Reshaping a minibinder against MacB

The starting design is a three-helix minibinder of 67 residues that sits against MacB, the bacterial macrolide export ATP-binding/permease protein. All structures here are modeled, and every verdict on binding is a prediction drawn from the modeled interface, not a measurement.

Target sequence: MTAPAITTAVAVDCRRVTKEFGSGDTRVLALRGVDLQVNYGEMTLLVGPSGCGKTTLISIIAGLLNPTAGEVKLLGQDLKQLRGGRLVNFRAQNIGFVFQQYNLLPALTAAENACVPLVIKGEYRHAAVKRAKEVLEEVGLGSRANAFPSQLSGGQQQRVAIARALIHQPRLLVCDEPTAALDAQSGQTVMQLITRVAVQHDRAVVVVTHDNRVFNYGDRIVHMVDGRVEKIEQGKQPEGRLETAGVSG

Starting binder: MSELRKIIRALVFLYMGYGIMKAKRKDDEDYKELAKYILEEAYEIAEDIDNEDVDEQKEEVEKLAKR

Predicted structure:
Amino acid sequence: MTAPAITTAVAVDCRRVTKEFGSGDTRVLALRGVDLQVNYGEMTLLVGPSGCGKTTLISIIAGLLNPTAGEVKLLGQDLKQLRGGRLVNFRAQNIGFVFQQYNLLPALTAAENACVPLVIKGEYRHAAVKRAKEVLEEVGLGSRANAFPSQLSGGQQQRVAIARALIHQPRLLVCDEPTAALDAQSGQTVMQLITRVAVQHDRAVVVVTHDNRVFNYGDRIVHMVDGRVEKIEQGKQPEGRLETAGVSG
Amino acid sequence: MSELRKIIRALVFLYMGYGIMKAKRKDDEDYKELAKYILEEAYEIAEDIDNEDVDEQKEEVEKLAKR
């Protein structure tokens, strides 16, 4: 299994995607025909009112749920061709996920939480933990690597979750309301961190948010209503990327 | 928490545990212990979820555990 080649600018390609939940009288049509392209090297924000389909869409983009109809290509791979163990492997290699409520494992330290994706890839546990401590330094938590989640603020827990989502070097990072449980200062800090460490030439970042104070971090802002894309705005010059991010310029 | 977000949490943890059970070093004791812990958390999250994707993944975990 080879990693998808970066031969185009498009990391996620959704064409007329639908999603239904339930059956009979409880059936809900959560996505009603979504067309969307997400580019490598960009942060794309998905925004819209509660129930508009943004969580459903991000779940499909993360490879966690299958669409009912339509076509989805993730990193050049048709989602329909990724079933069972292949999909599990594809996610483990290529996709990082950041939760609104962190979802750290409470009996594991910060480093032990962050290293799980490397353990799945088969690295020795001690080497994975050592690498996780290095990654935690990059997100500003080097001194807290041995702390348990109960000893961390919400913002610190989210930085551990970001480290966990990035440690295996995914080509796609999906964040579900990464700042919603944080105060405004911590939310800005988290968005600045994601912009600095996650947005890279060969990675696409998708963030679901309702917080319009963070819209300036997006290269594109995708507005959803009633299971459809309503409009796409281009961001100006996103905050946090005016500094060089390790590329010439 | 919405029902969809609970489903997502359950699936992610099930996939983590499943991934460790399939890993190259799956027979190491520290791998077995970690997989067991993660799956216990996943099952707790999934306790009151009625969803076919969650049920399917639980079934895949159980098949792998019997090997």
């Amino acid at each position: 299994m080879t990693a998808p080649a970066i031969t185009t600018a498009v990391a996620v390609d959704c064409r007329r995607v639908t999603k239904e939940f339930g059956s009979g009288d409880t059936r809900v049509l959560a996505l009603r025909g979504v067309d969307l392209q997400v580019n490598y090297g960009e942060m794309t924000l998905l925004v819209g009112p509660s129930g508009c389909g943004k969580t459903t869409l991000i779940s499909i983009i993360a490879g966690l749920l299958n669409p009912t109809a339509g076509e989805v290509k993730l990193l050049g791979q048709d989602l329909k061709q990724l079933r069972g163990g292949r999909l599990v492997n594809f996610r483990a290699q290529n996709i990082g996920f950041v939760f609104q409520q962190y979802n750290l494992l409470p009996a594991l330290t910060a480093a032990e939480n962050a290293c799980v994706p490397l353990v799945i890839k088969g690295e020795y546990r001690h080497a994975a933990v050592k690498r996780a401590k290095e990654v935690l330094e990059e997100v500003g938590l080097g001194s807290r690597a041995n702390a348990f989640p109960s000893q961390l603020s919400g913002g610190q827990q989210q930085r551990v979750a970001i480290a966990r989502a990035l440690i295996h070097q995914p080509r796609l990072l999906v964040c579900d309301e990464p700042t919603a449980a944080l105060d405004a200062q911590s939310g800005q800090t988290v968005m600045q961190l994601i912009t600095r460490v996650a947005v890279q030439h060969d990675r696409a970042v998708v963030v679901v948010t309702h917080d319009n104070r963070v819209f300036n971090y997006g290269d594109r802002i995708v507005h959803m209503v009633d299971g459809r894309v309503e409009k796409i705005e281009q961001g100006k010059q996103p905050e946090g990327r005016l500094e060089t991010a390790g590329v010439s310029g | 928490m919405s029902e969809l977000r609970k489903i997502i949490r359950a699936l992610v943890f099930l996939y983590m545990g499943y991934g460790i059970m399939k890993a190259k070093r799956k027979d190491d004791e520290d791998y077995k212990e970690l997989a067991k812990y993660i799956l216990e958390e996943a099952y707790e999250i999934a306790e009151d979820i009625d969803n076919e994707d969650v049920d399917e993944q639980k079934e895949e975990v159980e098949k792998l555990a019997k090997r």

The binder's first helix stretches from target T55 and D176, across F97 and F99, to I120. Its second helix lies along target L105, L108 and V119, while the third touches target L65. Each step makes one or more swaps in the baseline, the best binder so far.

Problem: Binder L4, in the first helix, rests against target T55 and T56. What does L4->Y do?

Solution: Predicted affinity falls sharply, and the binder has no reliable placement. A likely reason is that the site fits leucine but lacks room for a rigid aromatic ring.

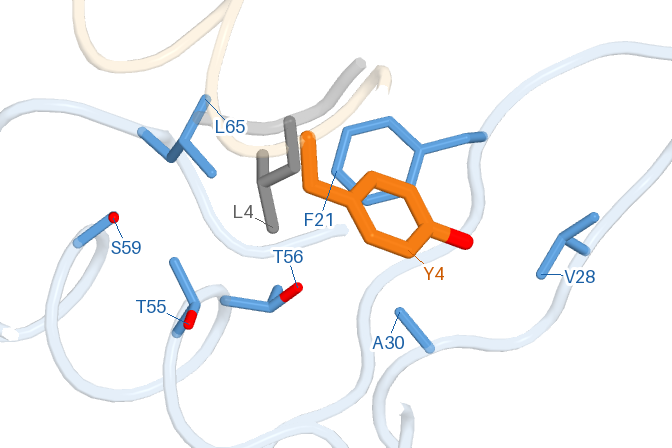
L4->Y near target F21, T55 and T56, with the old side chain gray, the new one orange and target residues blue. These views use one predicted model apiece and draw its polar contacts as dashes; the text goes by what most predictions agree on, which may be fewer bonds.

Problem: M16, in the binder's first helix, reaches target V116, I120 and R164. How does M16->V fare?

Solution: The variant is predicted to bind far worse. Valine keeps only target I120, which suggests that this recess needs the reach of a long, flexible side chain.

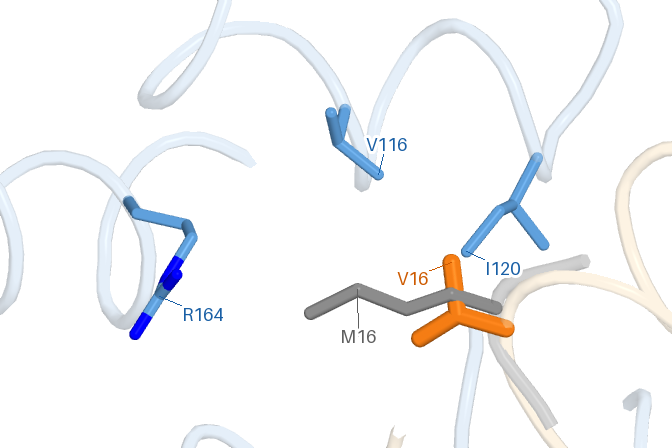
M16->V beside target V116, I120 and R164.

Problem: Binder R9 lies on target F99 and hydrogen-bonds to N103, while binder I20, L34 and I38 together cover target L105, L108 and V119. What follows from R9->M/I20->K/L34->S/I38->T?

Solution: Predicted affinity drops steeply, with no dependable bound arrangement. Making three hydrophobic side chains polar and removing a hydrogen-bond donor probably undermines both helices' contacts, though no swap can be singled out.

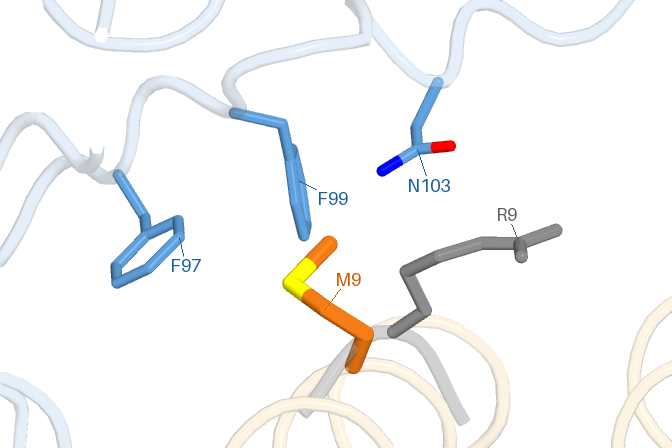
R9->M, overlaid on the earlier design's pose, near target F97, F99 and N103.

Problem: Binder R5, in the first helix, hydrogen-bonds to target T55 and forms a salt bridge with D176. What happens with R5->E?

Solution: Binding is predicted to be much worse. Glutamate finds no lasting partner, and binder I8, L34 and E41 also lose contacts. Its negative charge is probably repelled by the target aspartate that attracts arginine.

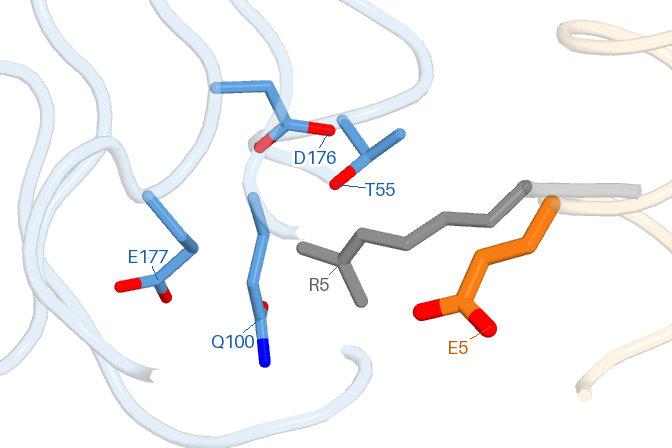
R5->E with target T55, Q100, D176 and E177.

Problem: In the binder's second helix, Y31 leans on target V119 and hydrogen-bonds to the backbone of V119 and E123. What does Y31->W bring?

Solution: It brings a large fall in predicted affinity. Tryptophan touches target C115, V119 and R125, but the backbone bonds vanish and binder L34 and Y37 lose some packing. Extra ring surface apparently cannot replace tyrosine's well-placed hydroxyl.

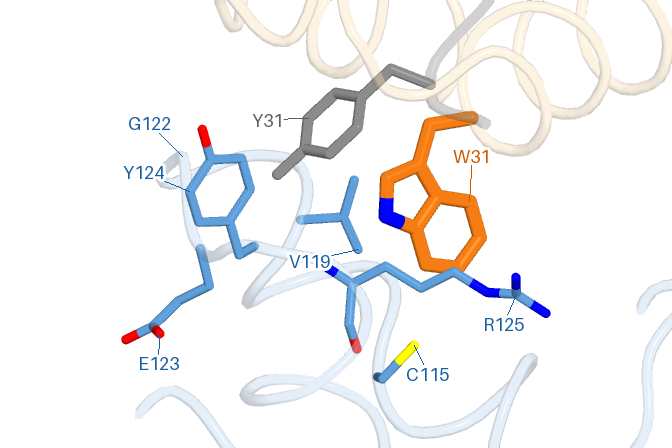
Y31->W among target C115, V119, E123 and R125.

Problem: Farther along the second helix, binder E41 lies against target L105. How does E41->Y turn out?

Solution: The design is predicted to bind better and becomes the baseline. Tyrosine covers both target L105 and P106. An aromatic face plausibly suits this nonpolar stretch of loop better than a carboxylate, which prefers water.

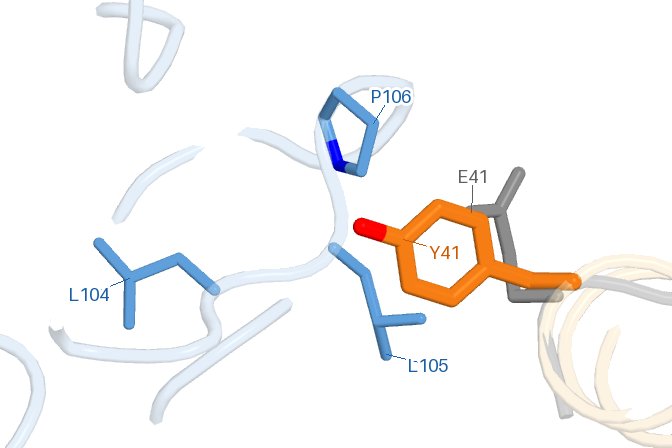
E41->Y beside target L104, L105 and P106.

Problem: Binder L11 grazes target L64 and L65, F13 meets target N103 and L105, Y18 meets target V88, and L34 meets target L108, V119 and R125. What comes of L11->M/F13->D/Y18->V/L34->M?

Solution: Predicted affinity falls a long way, and the binder's position becomes uncertain. Putting a charged aspartate beside target L105 may be costly, but the other swaps could contribute too.

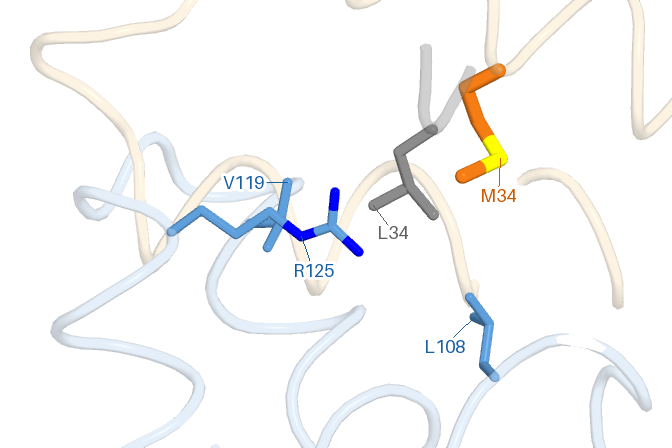
L34->M, superimposed on the earlier design's pose, near target L108, V119 and R125.

Problem: Binder V12 touches target L64 and F99, D30 touches target R125, and I38 and Y41 share target L105, the tyrosine also reaching P106. What about V12->I/D30->L/I38->L/Y41->E?

Solution: This combination is predicted to bind far worse and yields no trustworthy pose. It undoes the favorable tyrosine swap, which probably explains part of the loss, while the effects of the other changes stay unresolved.

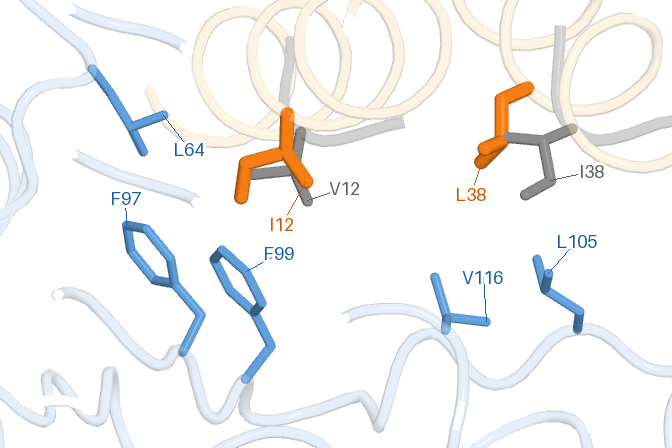
V12->I/I38->L with target L64, F99 and L105.

Problem: Binder R5 bonds to target T55 and D176, and R9 to target N103. Binder I20 rests on target V119, while A23 skims target V119 and I120. What does R5->Y/R9->L/I20->M/A23->G do?

Solution: Predicted affinity falls heavily. Binder Y5 hydrogen-bonds to target N103 and the Q101 backbone, L9 meets target F99 and N103, M20 meets target I120, and G23 has no stable partner. These contacts seemingly fail to offset the losses, which include the salt bridge.

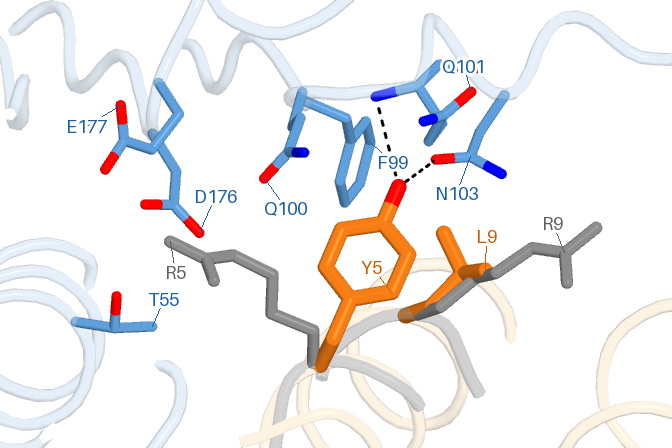
R5->Y/R9->L near target F99, Q101, N103 and D176.

Problem: Late in the first helix, binder Y18 sits against target V88. What is the effect of Y18->Q?

Solution: Predicted affinity is essentially unchanged, so the baseline stays. Glutamine only brushes target V88 and R91, while binder A23 gains contact with target I120. The ring here appears dispensable.

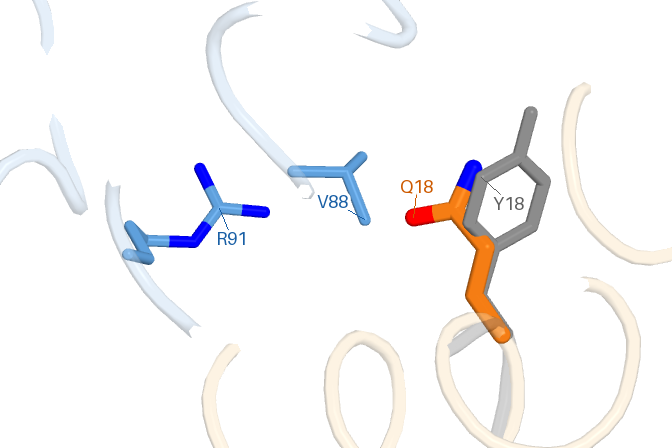
Y18->Q beside target V88 and R91.

Problem: Early in the second helix, binder D30 lies against target R125. How does D30->N fare?

Solution: The variant is predicted to bind worse. Asparagine hardly reaches the arginine, and binder Y31 loses hydrogen bonds to the backbone of target V119 and G122. Since the two side chains are similar in size, aspartate's charge may be what holds this region close.

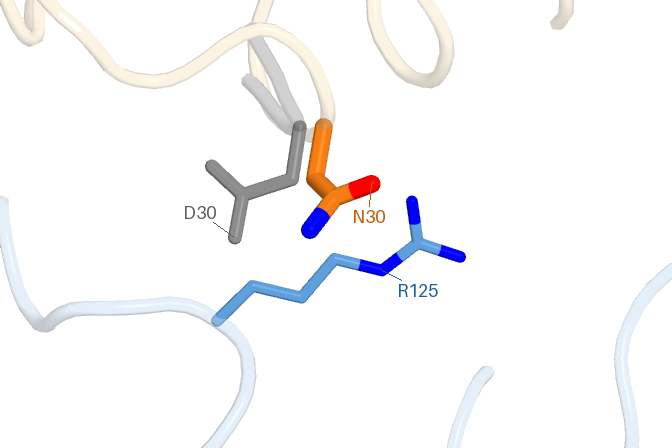
D30->N next to target R125.

Problem: Binder loop residue R25 hydrogen-bonds to the target G122 backbone and rests on Y124. Binder L11 skims target L64 and L65, while binder F13 and Y41 together cover target N103, L105 and P106. What follows from L11->M/F13->L/R25->Q/Y41->F?

Solution: Predicted affinity falls. On the binder, F41 preserves the ring's contacts and M11 stays peripheral, but L13 scarcely reaches its partners. Binder Q25 keeps target Y124 while losing the backbone bond. Shorter reach at positions 13 and 25 is a plausible cause, though neither is isolated.

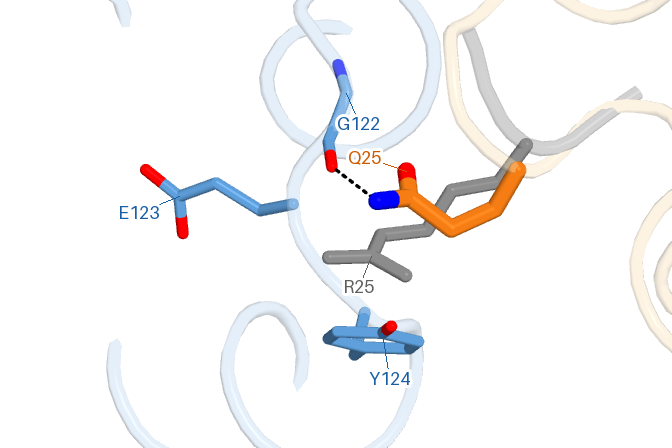
R25->Q with target G122, E123 and Y124.

Problem: Binder R9 and F13 both meet target N103, the ring also touching L105. In the binder's loop, A23 lies near target I120 and R25 engages target G122 and Y124. What happens with R9->Q/F13->Q/A23->E/R25->Y?

Solution: Much worse binding is predicted. Binder Q13 hydrogen-bonds to target N103 and E23 touches target G122, but Q9 makes only glancing contact and Y25 nothing steady. The lost aromatic packing and arginine hydrogen bonds probably outweigh the gains.

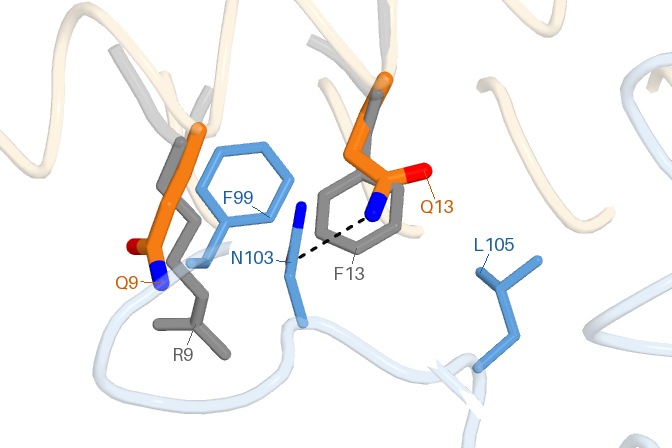
R9->Q/F13->Q near target F99, N103 and L105.

Problem: Binder Y15 lies against target L64 and R91 and bonds to the L64 backbone. Binder R5 pairs with target D176, L11 grazes target L64 and L65, and I38 meets target L105. What does R5->K/L11->W/Y15->S/I38->L bring?

Solution: Predicted affinity plunges, and no convincing placement emerges. Lysine keeps the positive charge but lacks arginine's bonding geometry, serine gives up a broad ring, and tryptophan adds bulk. Any of these could be responsible.

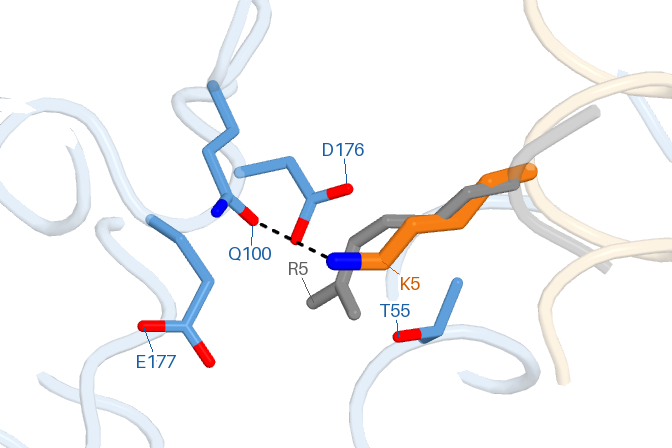
R5->K beside target T55, Q100, D176 and E177.

Problem: Binder F13 touches target N103 and L105, and D30 touches target R125, while binder G19 and A23 both skim target I120. How does F13->W/G19->A/A23->S/D30->H turn out?

Solution: The design is predicted to bind worse. Binder W13 adds a hydrogen bond to target N103 and reaches R164. Binder A19 settles on target I120, S23 stays marginal, and H30 keeps target R125. However, binder M16 loses target V116 and R164, so the added bulk may displace existing packing.

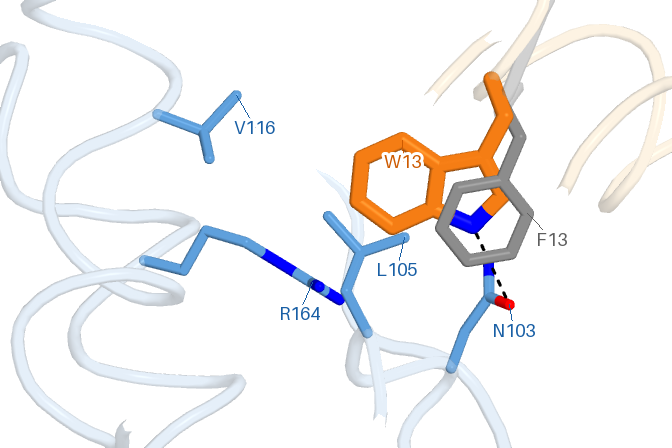
F13->W among target N103, L105, V116 and R164.

Problem: Binder G19, in the first helix, makes only faint contact with target V88 and I120. What comes of G19->W?

Solution: Predicted affinity falls sharply. Yet tryptophan lies against target V88, N89 and I120 and hydrogen-bonds to the V88 backbone. These contacts do not explain the result, though crowding is one possibility.

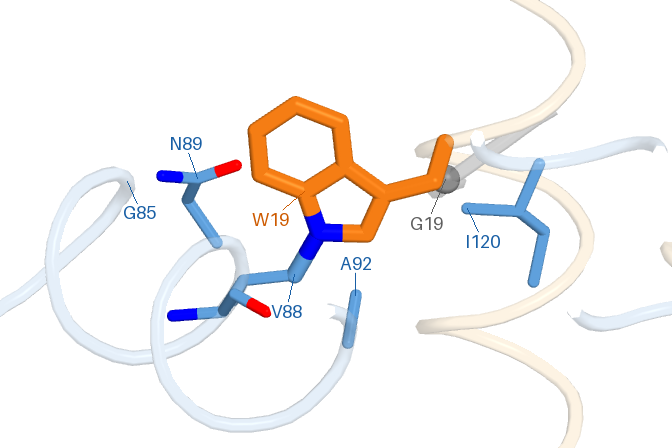
G19->W near target V88, N89 and I120.

Problem: Binder I8 touches target S59, L65 and F97, V12 touches target L64 and F99, and Y18 touches target V88. In the third helix, binder D53 brushes target L65. What does I8->V/V12->E/Y18->Q/D53->E do?

Solution: Predicted affinity rises, and these swaps enter the baseline. Binder E12 forms a salt bridge with target R91 while keeping F99. Binder E53 pairs with target K19, lies on L65 and bonds to the N66 backbone. Binder V8 meets target F97 and F99, and Q18 meets target V88. Since Y18->Q alone is neutral, the new charge pairs are a likely explanation, although neither is separated from the other or from I8->V.

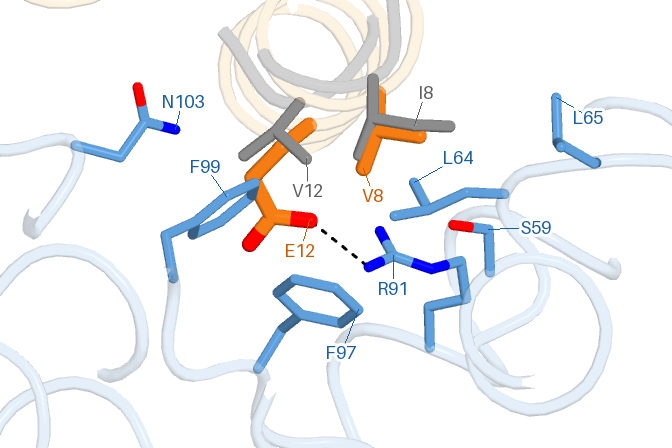
I8->V/V12->E with target L64, R91, F97 and F99.

The best design overall carries I8->V/V12->E/Y18->Q/E41->Y/D53->E. It is predicted to bind better than the start, with a confidently modeled interface.

Final binder: MSELRKIVRALEFLYMGQGIMKAKRKDDEDYKELAKYILEYAYEIAEDIDNEEVDEQKEEVEKLAKR

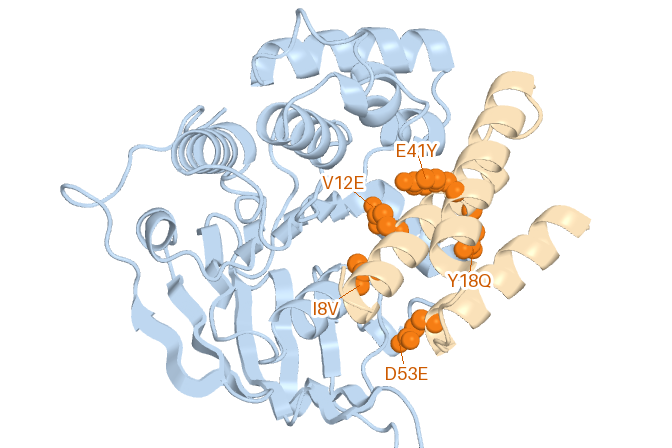
The whole final complex, with the target pale blue, the binder pale orange and side chains that differ from the start as orange spheres.

On the binder's first helix, the predictions favor leucine at position 4, arginine at 5 facing target D176, and a long methionine at 16 reaching target V116 and R164. On the second, they favor an acidic residue at 30 beside target R125, tyrosine at 31 to bond with the target backbone, and an aromatic ring at 41 over target L105 and P106. Single swaps support each of these choices.

Grouped swaps point more tentatively to keeping binder R9, F13, Y15 and R25, hydrophobic side chains at 34 and 38, and glutamates at 12 and 53 opposite target R91 and K19. Binder position 18 accepts either tyrosine or glutamine. The predictions disfavor bulky rings at 4 and 19, a reversed charge at 5, a short side chain at 16, and new contacts gained at the expense of established hydrogen bonds and packing.